An asparagine on a loop of the target, a 10 kDa chaperonin from a marine sediment metagenome, is where the framework, CDR1 and CDR3 of the starting nanobody converge. All structures and binding outcomes here are computed predictions, not measurements.

Target: MKLRPLHDYILVDQPQAKNISYGGIIIAGDQEKPLRGTVLEVGPGRFFCDKRIKPTVKVGDTVLFGKSVGEEVELDSNTTIFVLRETQILAVVE

Starting nanobody: QVQLVESGGGLVQPGGSLRLSCAASGFSMYYTTMSWVRQAPGEGFEWVSSIGHIGKREDGDSAKGRFTTSRDDAKNTLYLQMSNLQPEDTGVYYCATGRIWDGEPEFKSWGQGTQVTVSS

Co-folded model of the target and the binder:
């Protein structure tokens, strides 16, 4: 399945975090860090003043984004992606 | 049902070459990072390489300069071209979905492996 994001939507791949359990309690400490993901698809950008403003990220970039943003989408039994707006991306990791 | 089937292993002399294949079924590889992992006899698993959505590769130390990972998303198949093989490359080579992030493996699915033996 191929996706073509609209507007300034950005699709990212992110690693699944491993669950760590101590006596049945999930430890959330390290889970509070911003998430990292690889950009899979980039939308054409939003319009502003009759111009399309292309996003500054590109396919293949590693990006940081906040833990509570975006939409997680399951494409099939083995593939889960995040859908973000460009403004929800904090940084590109170089 | 997700299935990964490796093939192309065999016996080869030192300095030889092999091309491994991994046929994926039950899912599309298109957005998936794919990896090769190997296990020498009596050893733990060693990450060999990974290749992402647009063909961006990351290679482990053992693969640099000798091994090339590639993908054919139309055939849903992952490849590992190995050259200049040495006896220490002997082991079972596994195809997996996912990659290693900062020393933590993130593999969801694994194949059954294909044996590579480098011996004179």
């Amino acid at each position: 399945m191929k996706l073509r994001p609209l507007h300034d939507y950005i699709l990212v791949d992110q690693p699944q975090a491993k669950n760590i359990s101590y006596g049945g309690i999930i430890i959330a400490g390290d889970q509070e860090k911003p998430l990292r993901g690889t950009v899979l698809e980039v939308g054409p950008g939003r319009f502003f003043c009759d111009k399309r403003i292309k996003p500054t990220v590109k396919v293949g970039d590693t990006v940081l984004f906040g833990k509570s943003v975006g939409e997680e989408v399951e494409l099939d039994s083995n593939t889960t992606i995040f859908v973000l707006r460009e403004t929800q991306i904090l940084a590109v990791v170089e | 049902q997700v299935q990964l089937v490796e093939s192309g292993g065999g016996l080869v002399q030192p300095g030889g070459s092999l091309r491994l294949s991994c046929a994926a079924s039950g899912f599309s590889m298109y957005y998936t990072t794919m990896s090769w992992v190997r296990q020498a006899p009596g050893e733990g698993f060693e990450w060999v390489s990974s290749i992402g959505h647009i063909g961006k590769r990351e290679d482990g130390d053992s693969a640099k300069g000798r091994f090339t990972t590639s993908r054919d998303d139309a055939k849903n198949t992952l490849y590992l071209q190995m050259s200049n093989l040495q006896p220490e490359d002997t082991g079972v080579y596994y195809c997996a979905t996912g990659r290693i992030w900062d020393g933590e493996p993130e593999f969801k699915s694994w194949g059954q492996g294909t044996q590579v033996t480098v011996s004179s």

Numbering runs sequentially along each chain, not by an antibody scheme. The asparagine is target N78, contacted by binder V2, F27, K108 and S109. CDR1 also reaches the target's N-terminus and, with CDR2, the strand carrying L40 and E41, while CDR3 meets target P15, Q16 and R36. Each step is compared with the parent sequence, the best design so far.

Problem: How does Y31W, in CDR1, affect predicted affinity?

Solution: Predicted affinity decreases. Binder Y31 rests against target K2, L40, E41 and L75 and hydrogen-bonds to E41 and the L3 backbone. The variant has no reliable placement. Tryptophan is bulkier and lacks a hydroxyl, so it probably cannot reproduce that fit.

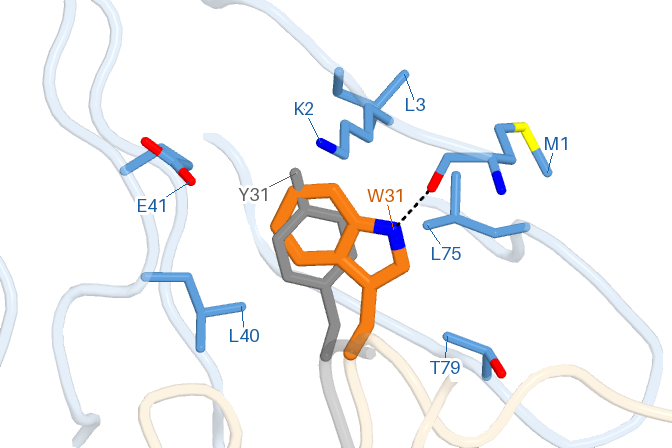
Y31W is shown with the old side chain in gray, the new one in orange, and target residues including K2, L3, L40 and E41 in blue. These views use one predicted model apiece and draw its polar contacts as dashes; a bond that most other predictions lack is treated as absent in the text.

Problem: What follows from the CDR1 substitution F27N?

Solution: The design ranks worse. Binder F27 lies against target N78, whereas the asparagine variant cannot be placed with confidence. A small polar side chain likely offers too little surface to replace the ring.

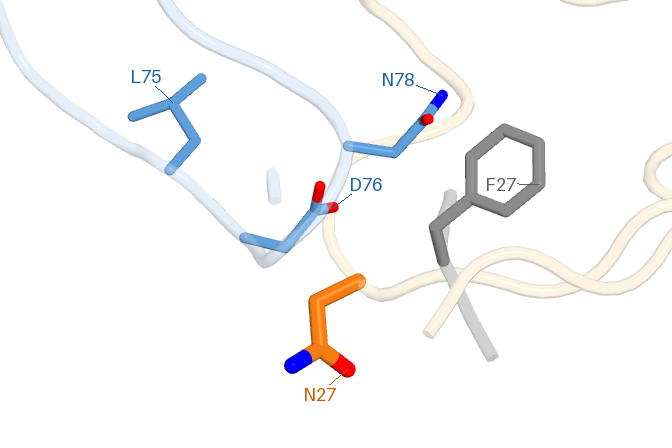
F27N, laid onto the earlier design's pose, appears with target L75, D76 and N78.

Problem: R99E reverses a charge in CDR3. How does it fare?

Solution: Predicted affinity is lower. Binder R99 only grazes target T38, and the variant's pose is uncertain, so contacts explain little. Repulsion from nearby target D13 is one possibility.

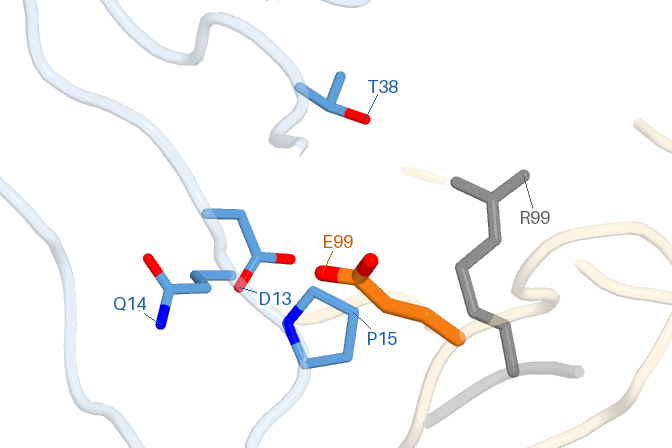
R99E is shown with target D13, Q14, P15 and T38.

Problem: What does I54V do in CDR2?

Solution: Predicted affinity is about the same, and the parent sequence stays. Both side chains meet target V59, suggesting that isoleucine's extra carbon adds little to this hydrophobic contact.

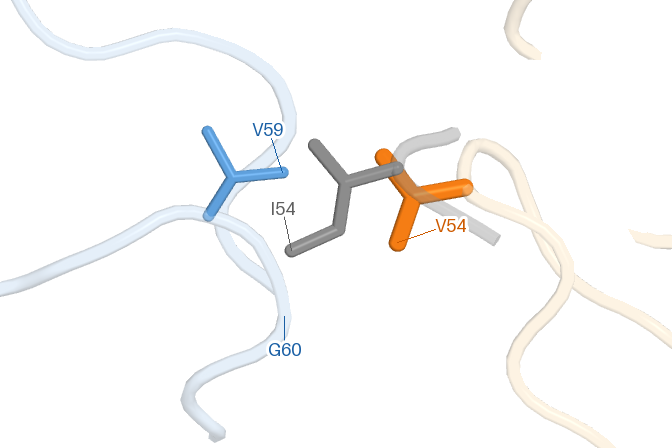
I54V appears beside target V59 and G60.

Problem: F27Y adds a hydroxyl to a CDR1 ring. What is the result?

Solution: Predicted affinity increases, and F27Y enters the parent sequence. Tyrosine keeps the contact with target N78, and binder T32 now rests on target T79. No hydrogen bond from the new hydroxyl to the target appears, so the benefit may come from how CDR1 settles.

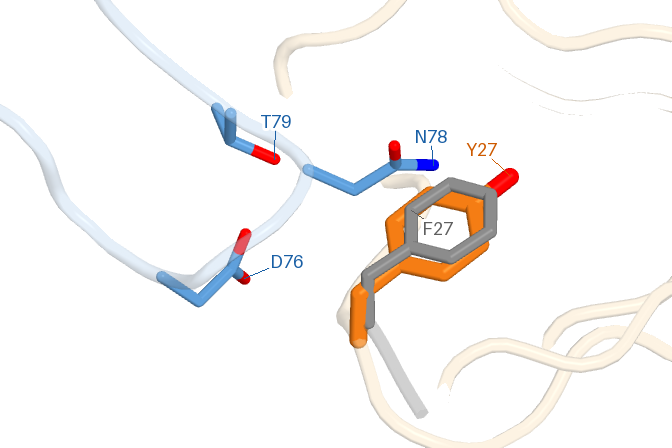
F27Y is shown with target D76, N78 and T79.

Problem: How does S28D/E106F, spanning CDR1 and CDR3, rank?

Solution: It ranks better, and both substitutions are carried forward. Binder D28 keeps the hydrogen bond from its own backbone to target D76 and adds one to the backbone of target M1, where a carboxylate may suit the positive N-terminus. Binder E106 touches target Q16, whereas F106 finds no consistent partner. This step does not separate the two contributions.

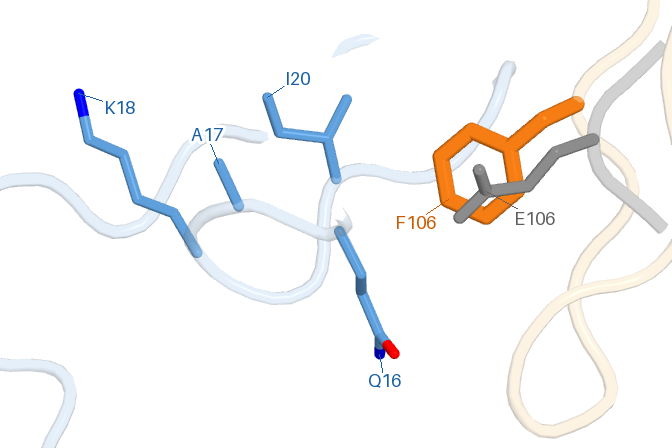
E106F appears with target Q16, A17, K18 and I20.

Problem: What happens when Y31K puts a positive charge in CDR1?

Solution: Predicted affinity is far lower. Binder Y31 combines packing against target L3, L40 and L75 with hydrogen bonds to L3 and E41, and the lysine variant has no dependable pose. Although lysine could in principle pair with E41, its flexible chain is probably a poor replacement for a ring among leucines.

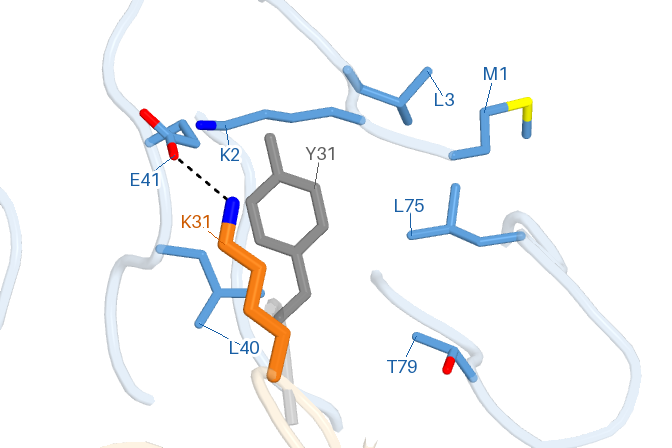
Y31K is shown with target K2, L3, L40, E41 and L75.

Problem: T97R/D102R brings two arginines into CDR3. How does it compare?

Solution: It ranks far worse. In the parent sequence, binder T97 touches and hydrogen-bonds to target N78, and binder D102 forms a salt bridge with target R36. The variant's placement is unreliable. Crowding at N78 and repulsion from R36 are both plausible, and neither is isolated.

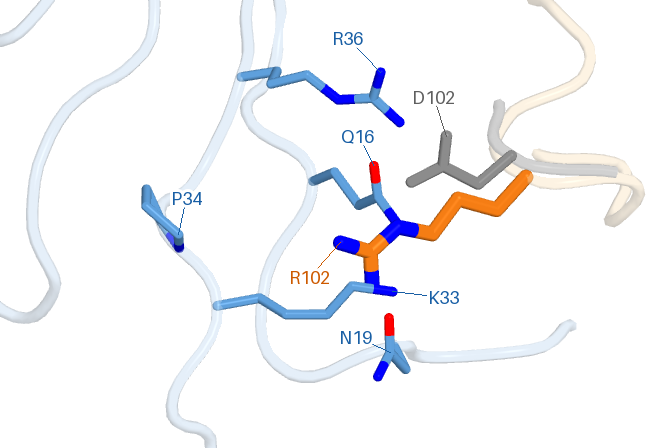
D102R, laid onto the earlier design's pose, appears with target K33, P34 and R36.

Problem: What is the effect of Y27F/D28T in CDR1?

Solution: Predicted affinity decreases. Unlike Y27, binder F27 only brushes target N78. Binder T28 trades the bond to target M1 for added ones to D76 and T79, and the G26 backbone bonds to N78. However, binder T97 and S109 lose their bonds to N78, and T32 leaves T79. The new contacts apparently do not repay these losses.

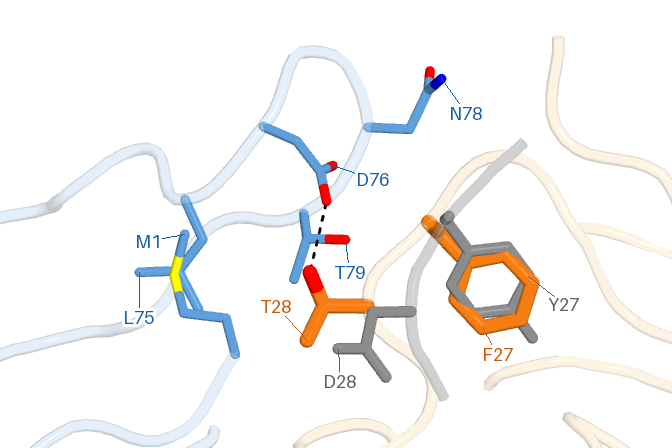
Y27F/D28T is shown with target M1, D76, N78 and T79, the old binder laid onto the new pose.

Problem: Y27N/K108T shortens side chains in CDR1 and CDR3. What follows?

Solution: Predicted affinity decreases sharply. Binder Y27 and K108 both lie against target N78, whereas N27 meets D76 and T108 only skims Q16 and I20. Binder T97 also loses its bond to N78, and T32 its contact with T79. Stripping partners from N78 is a likely cause, though either substitution could contribute.

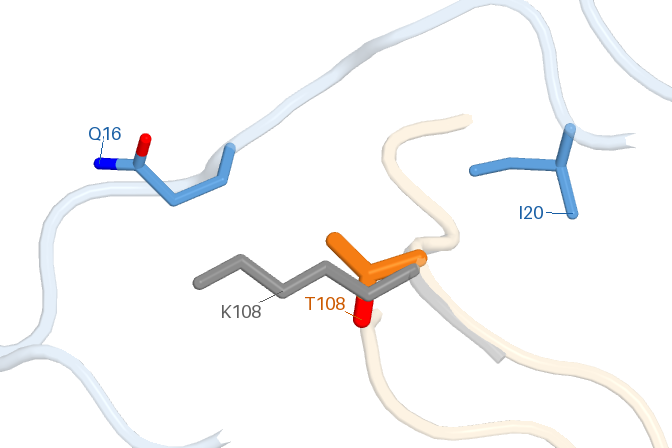
K108T appears with target Q16 and I20, the old binder laid onto the new pose.

Problem: Where does the CDR3 pair W101S/S109N rank?

Solution: It ranks worse. Binder W101 covers target R36 and G37, while S101 makes only glancing contact with P15. Binder N109 preserves the hydrogen bond to target N78, and F106 gains contact with target K18. Losing the broad indole surface is the likelier explanation, but it is not tested alone.

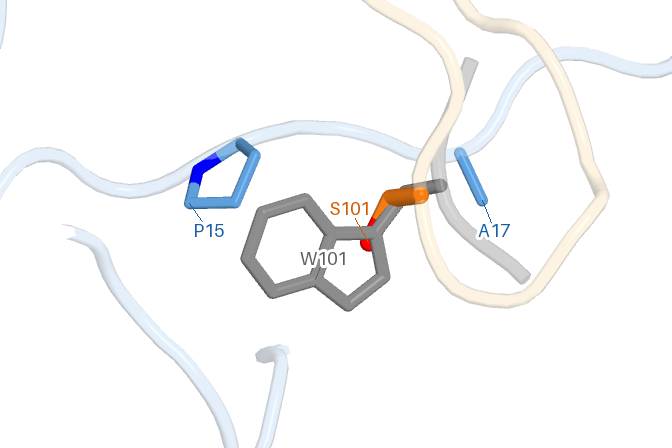
W101S is shown with target P15 and A17, the old binder laid onto the new pose.

Problem: How does H53V, in CDR2, change the prediction?

Solution: Predicted affinity is lower. Valine still touches target L40 but cannot make histidine's hydrogen bond to its backbone, and binder T97 loses its bond to target N78. This strand seems to favor a polar partner over packing alone.

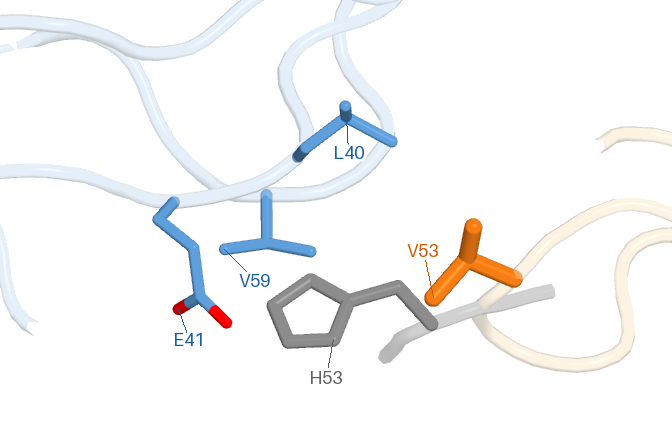
H53V appears with target L40, E41 and V59.

Problem: What comes of F106Y in CDR3?

Solution: The ranking is essentially unchanged, so F106 stays. Tyrosine lies against target P15, Q16 and P34, where phenylalanine has no lasting contact. Extra contacts do not necessarily raise predicted affinity.

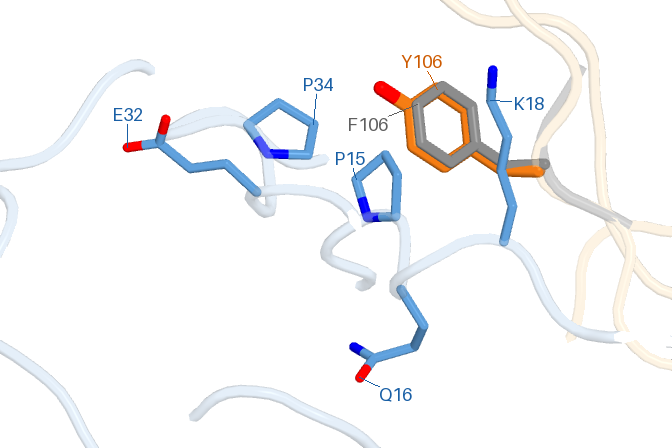
F106Y is shown with target P15, Q16 and P34, the old binder laid onto the new pose.

Problem: How does Y31N/I54Y, across CDR1 and CDR2, fare?

Solution: It ranks far worse. Binder Y31 bonds to target L3 and E41, and I54 rests on target V59 and G60, but the variant gives no trustworthy pose. Earlier steps make the loss of Y31 a likely cause, although added bulk at position 54 may contribute.

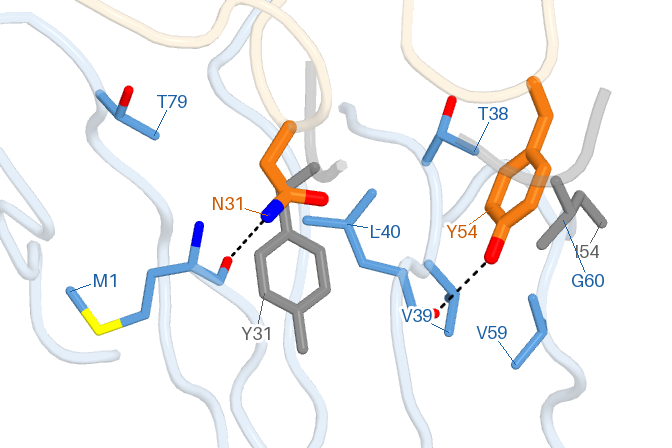
Y31N/I54Y appears with target M1, L40, V59 and G60.

Problem: R99L makes a CDR3 position hydrophobic. What is the outcome?

Solution: Predicted affinity decreases. Leucine gains contact with target P15, while arginine scarcely reaches T38, so the contacts do not explain the result. Together with R99E, it suggests that arginine contributes through charge or loop shape.

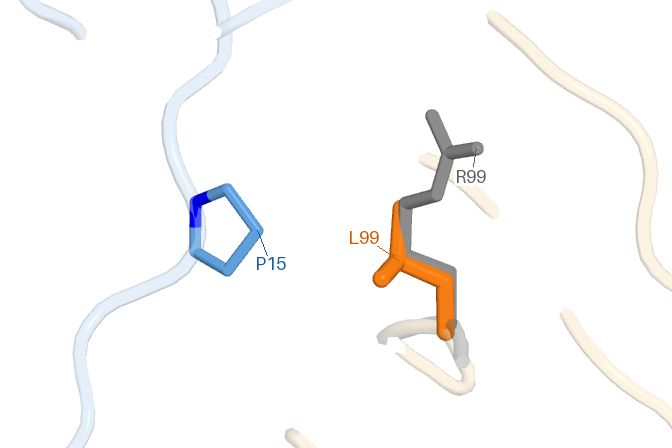
R99L is shown with target P15, the old binder laid onto the new pose.

Problem: K108M removes a charge from CDR3. How does it compare?

Solution: Predicted affinity is higher, and K108M joins the parent sequence. Lysine touches target N78, whereas methionine lies along Q16, A17 and K18. The backbones of binder F107 and target K18 now hydrogen-bond, and target Q31 gains a bond from the binder's P105 backbone and contact with F106. A long, uncharged side chain seems to help CDR3 settle against these loops.

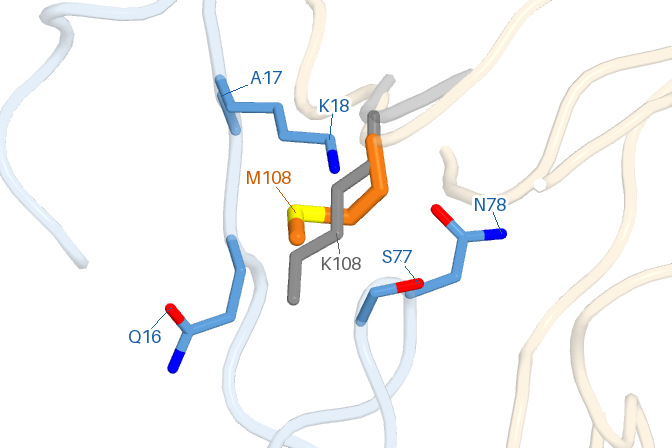
K108M appears with target Q16, A17, K18 and N78, the old binder laid onto the new pose.

Problem: What does G26R do in CDR1?

Solution: Predicted affinity is much lower. Glycine hardly meets target S77, and arginine hardly meets N78. The losses lie elsewhere: binder D28's backbone bond to target D76, T32's contact with T79 and T97's packing against N78. Glycine may permit a loop shape that arginine disturbs.

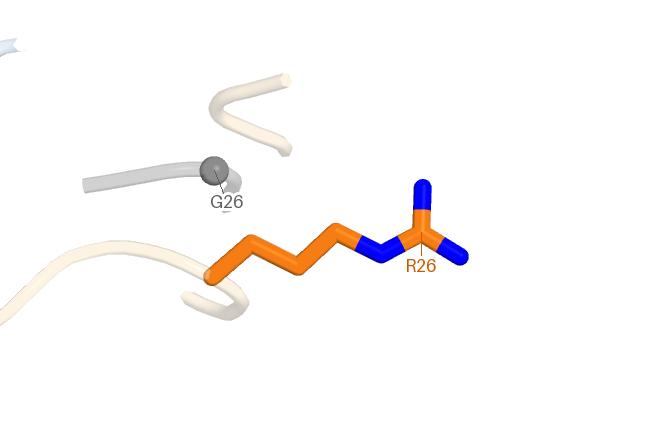
G26R is shown with no target residue close enough to draw.

Problem: T97S removes a methyl group in CDR3. What results?

Solution: Predicted affinity holds about level, and the parent sequence keeps T97. Serine retains the hydrogen bond to target N78 without threonine's packing, and binder R99 gains a bond to target T38. The hydroxyl appears to matter more than the methyl.

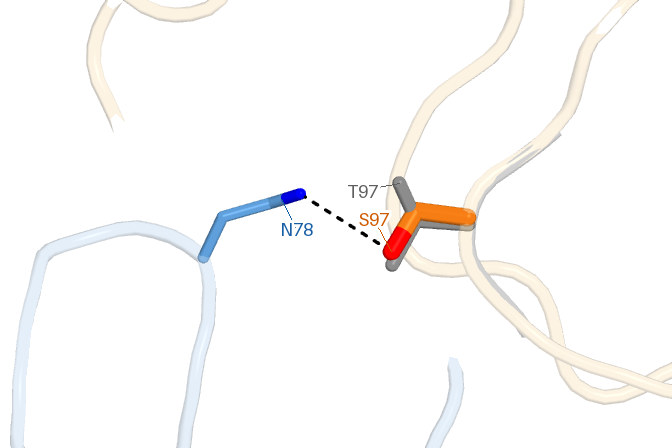
T97S appears beside target N78.

Problem: How does I54G/T97S, in CDR2 and CDR3, rank?

Solution: It ranks about the same and is not adopted. Glycine gives up the contact with target V59, binder S97 still bonds to target N78, and binder K56 gains a bond to the backbone of target G60. Since T97S alone is neutral, the side chain at 54 seems dispensable here.

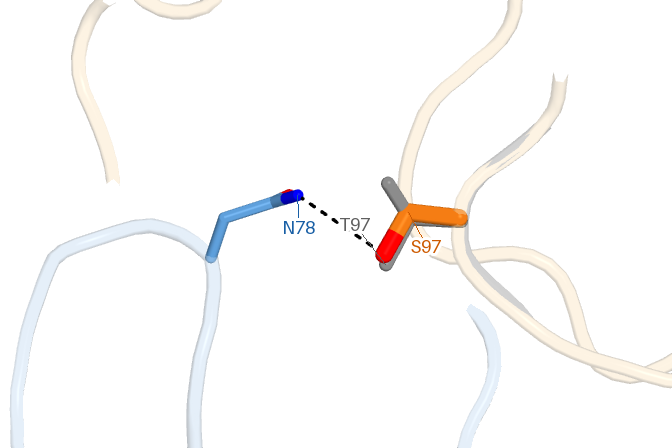
T97S, from this pair, is shown with target N78.

The best design overall carries F27Y/S28D/E106F/K108M. It ranks far better than the start, and its interface is predicted with moderate confidence.

Final nanobody: QVQLVESGGGLVQPGGSLRLSCAASGYDMYYTTMSWVRQAPGEGFEWVSSIGHIGKREDGDSAKGRFTTSRDDAKNTLYLQMSNLQPEDTGVYYCATGRIWDGEPFFMSWGQGTQVTVSS

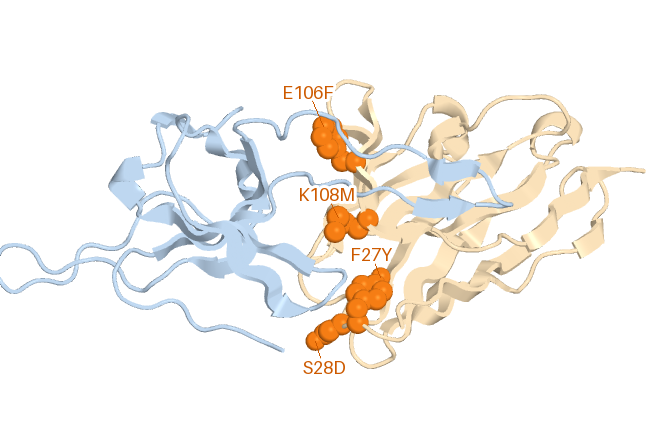
The whole final complex shows the target in pale blue, the binder in pale orange and the side chains that differ from the start as orange spheres.

The predictions favor a binder that surrounds target N78, with tyrosine at binder position 27 and small hydrogen-bonding side chains at 97 and 109. They favor tyrosine at 31, packing among target leucines while bonding to L3 and E41, and histidine at 53 for the target's L40 backbone. In CDR3, they prefer methionine at 108 against target Q16 to K18, and arginine at 99 despite its sparse contacts. Binder D28 near the target's N-terminus, W101 and D102 toward R36, and an aromatic residue in place of E106 also fit, although their support comes from paired substitutions.

Binder position 54 tolerates smaller residues. The predictions argue against replacing binder Y31, putting arginine in place of G26, shrinking the ring at 27, or introducing arginines at 97 and 102 together. New contacts are best judged alongside what they cost elsewhere, especially around target D76 to T79.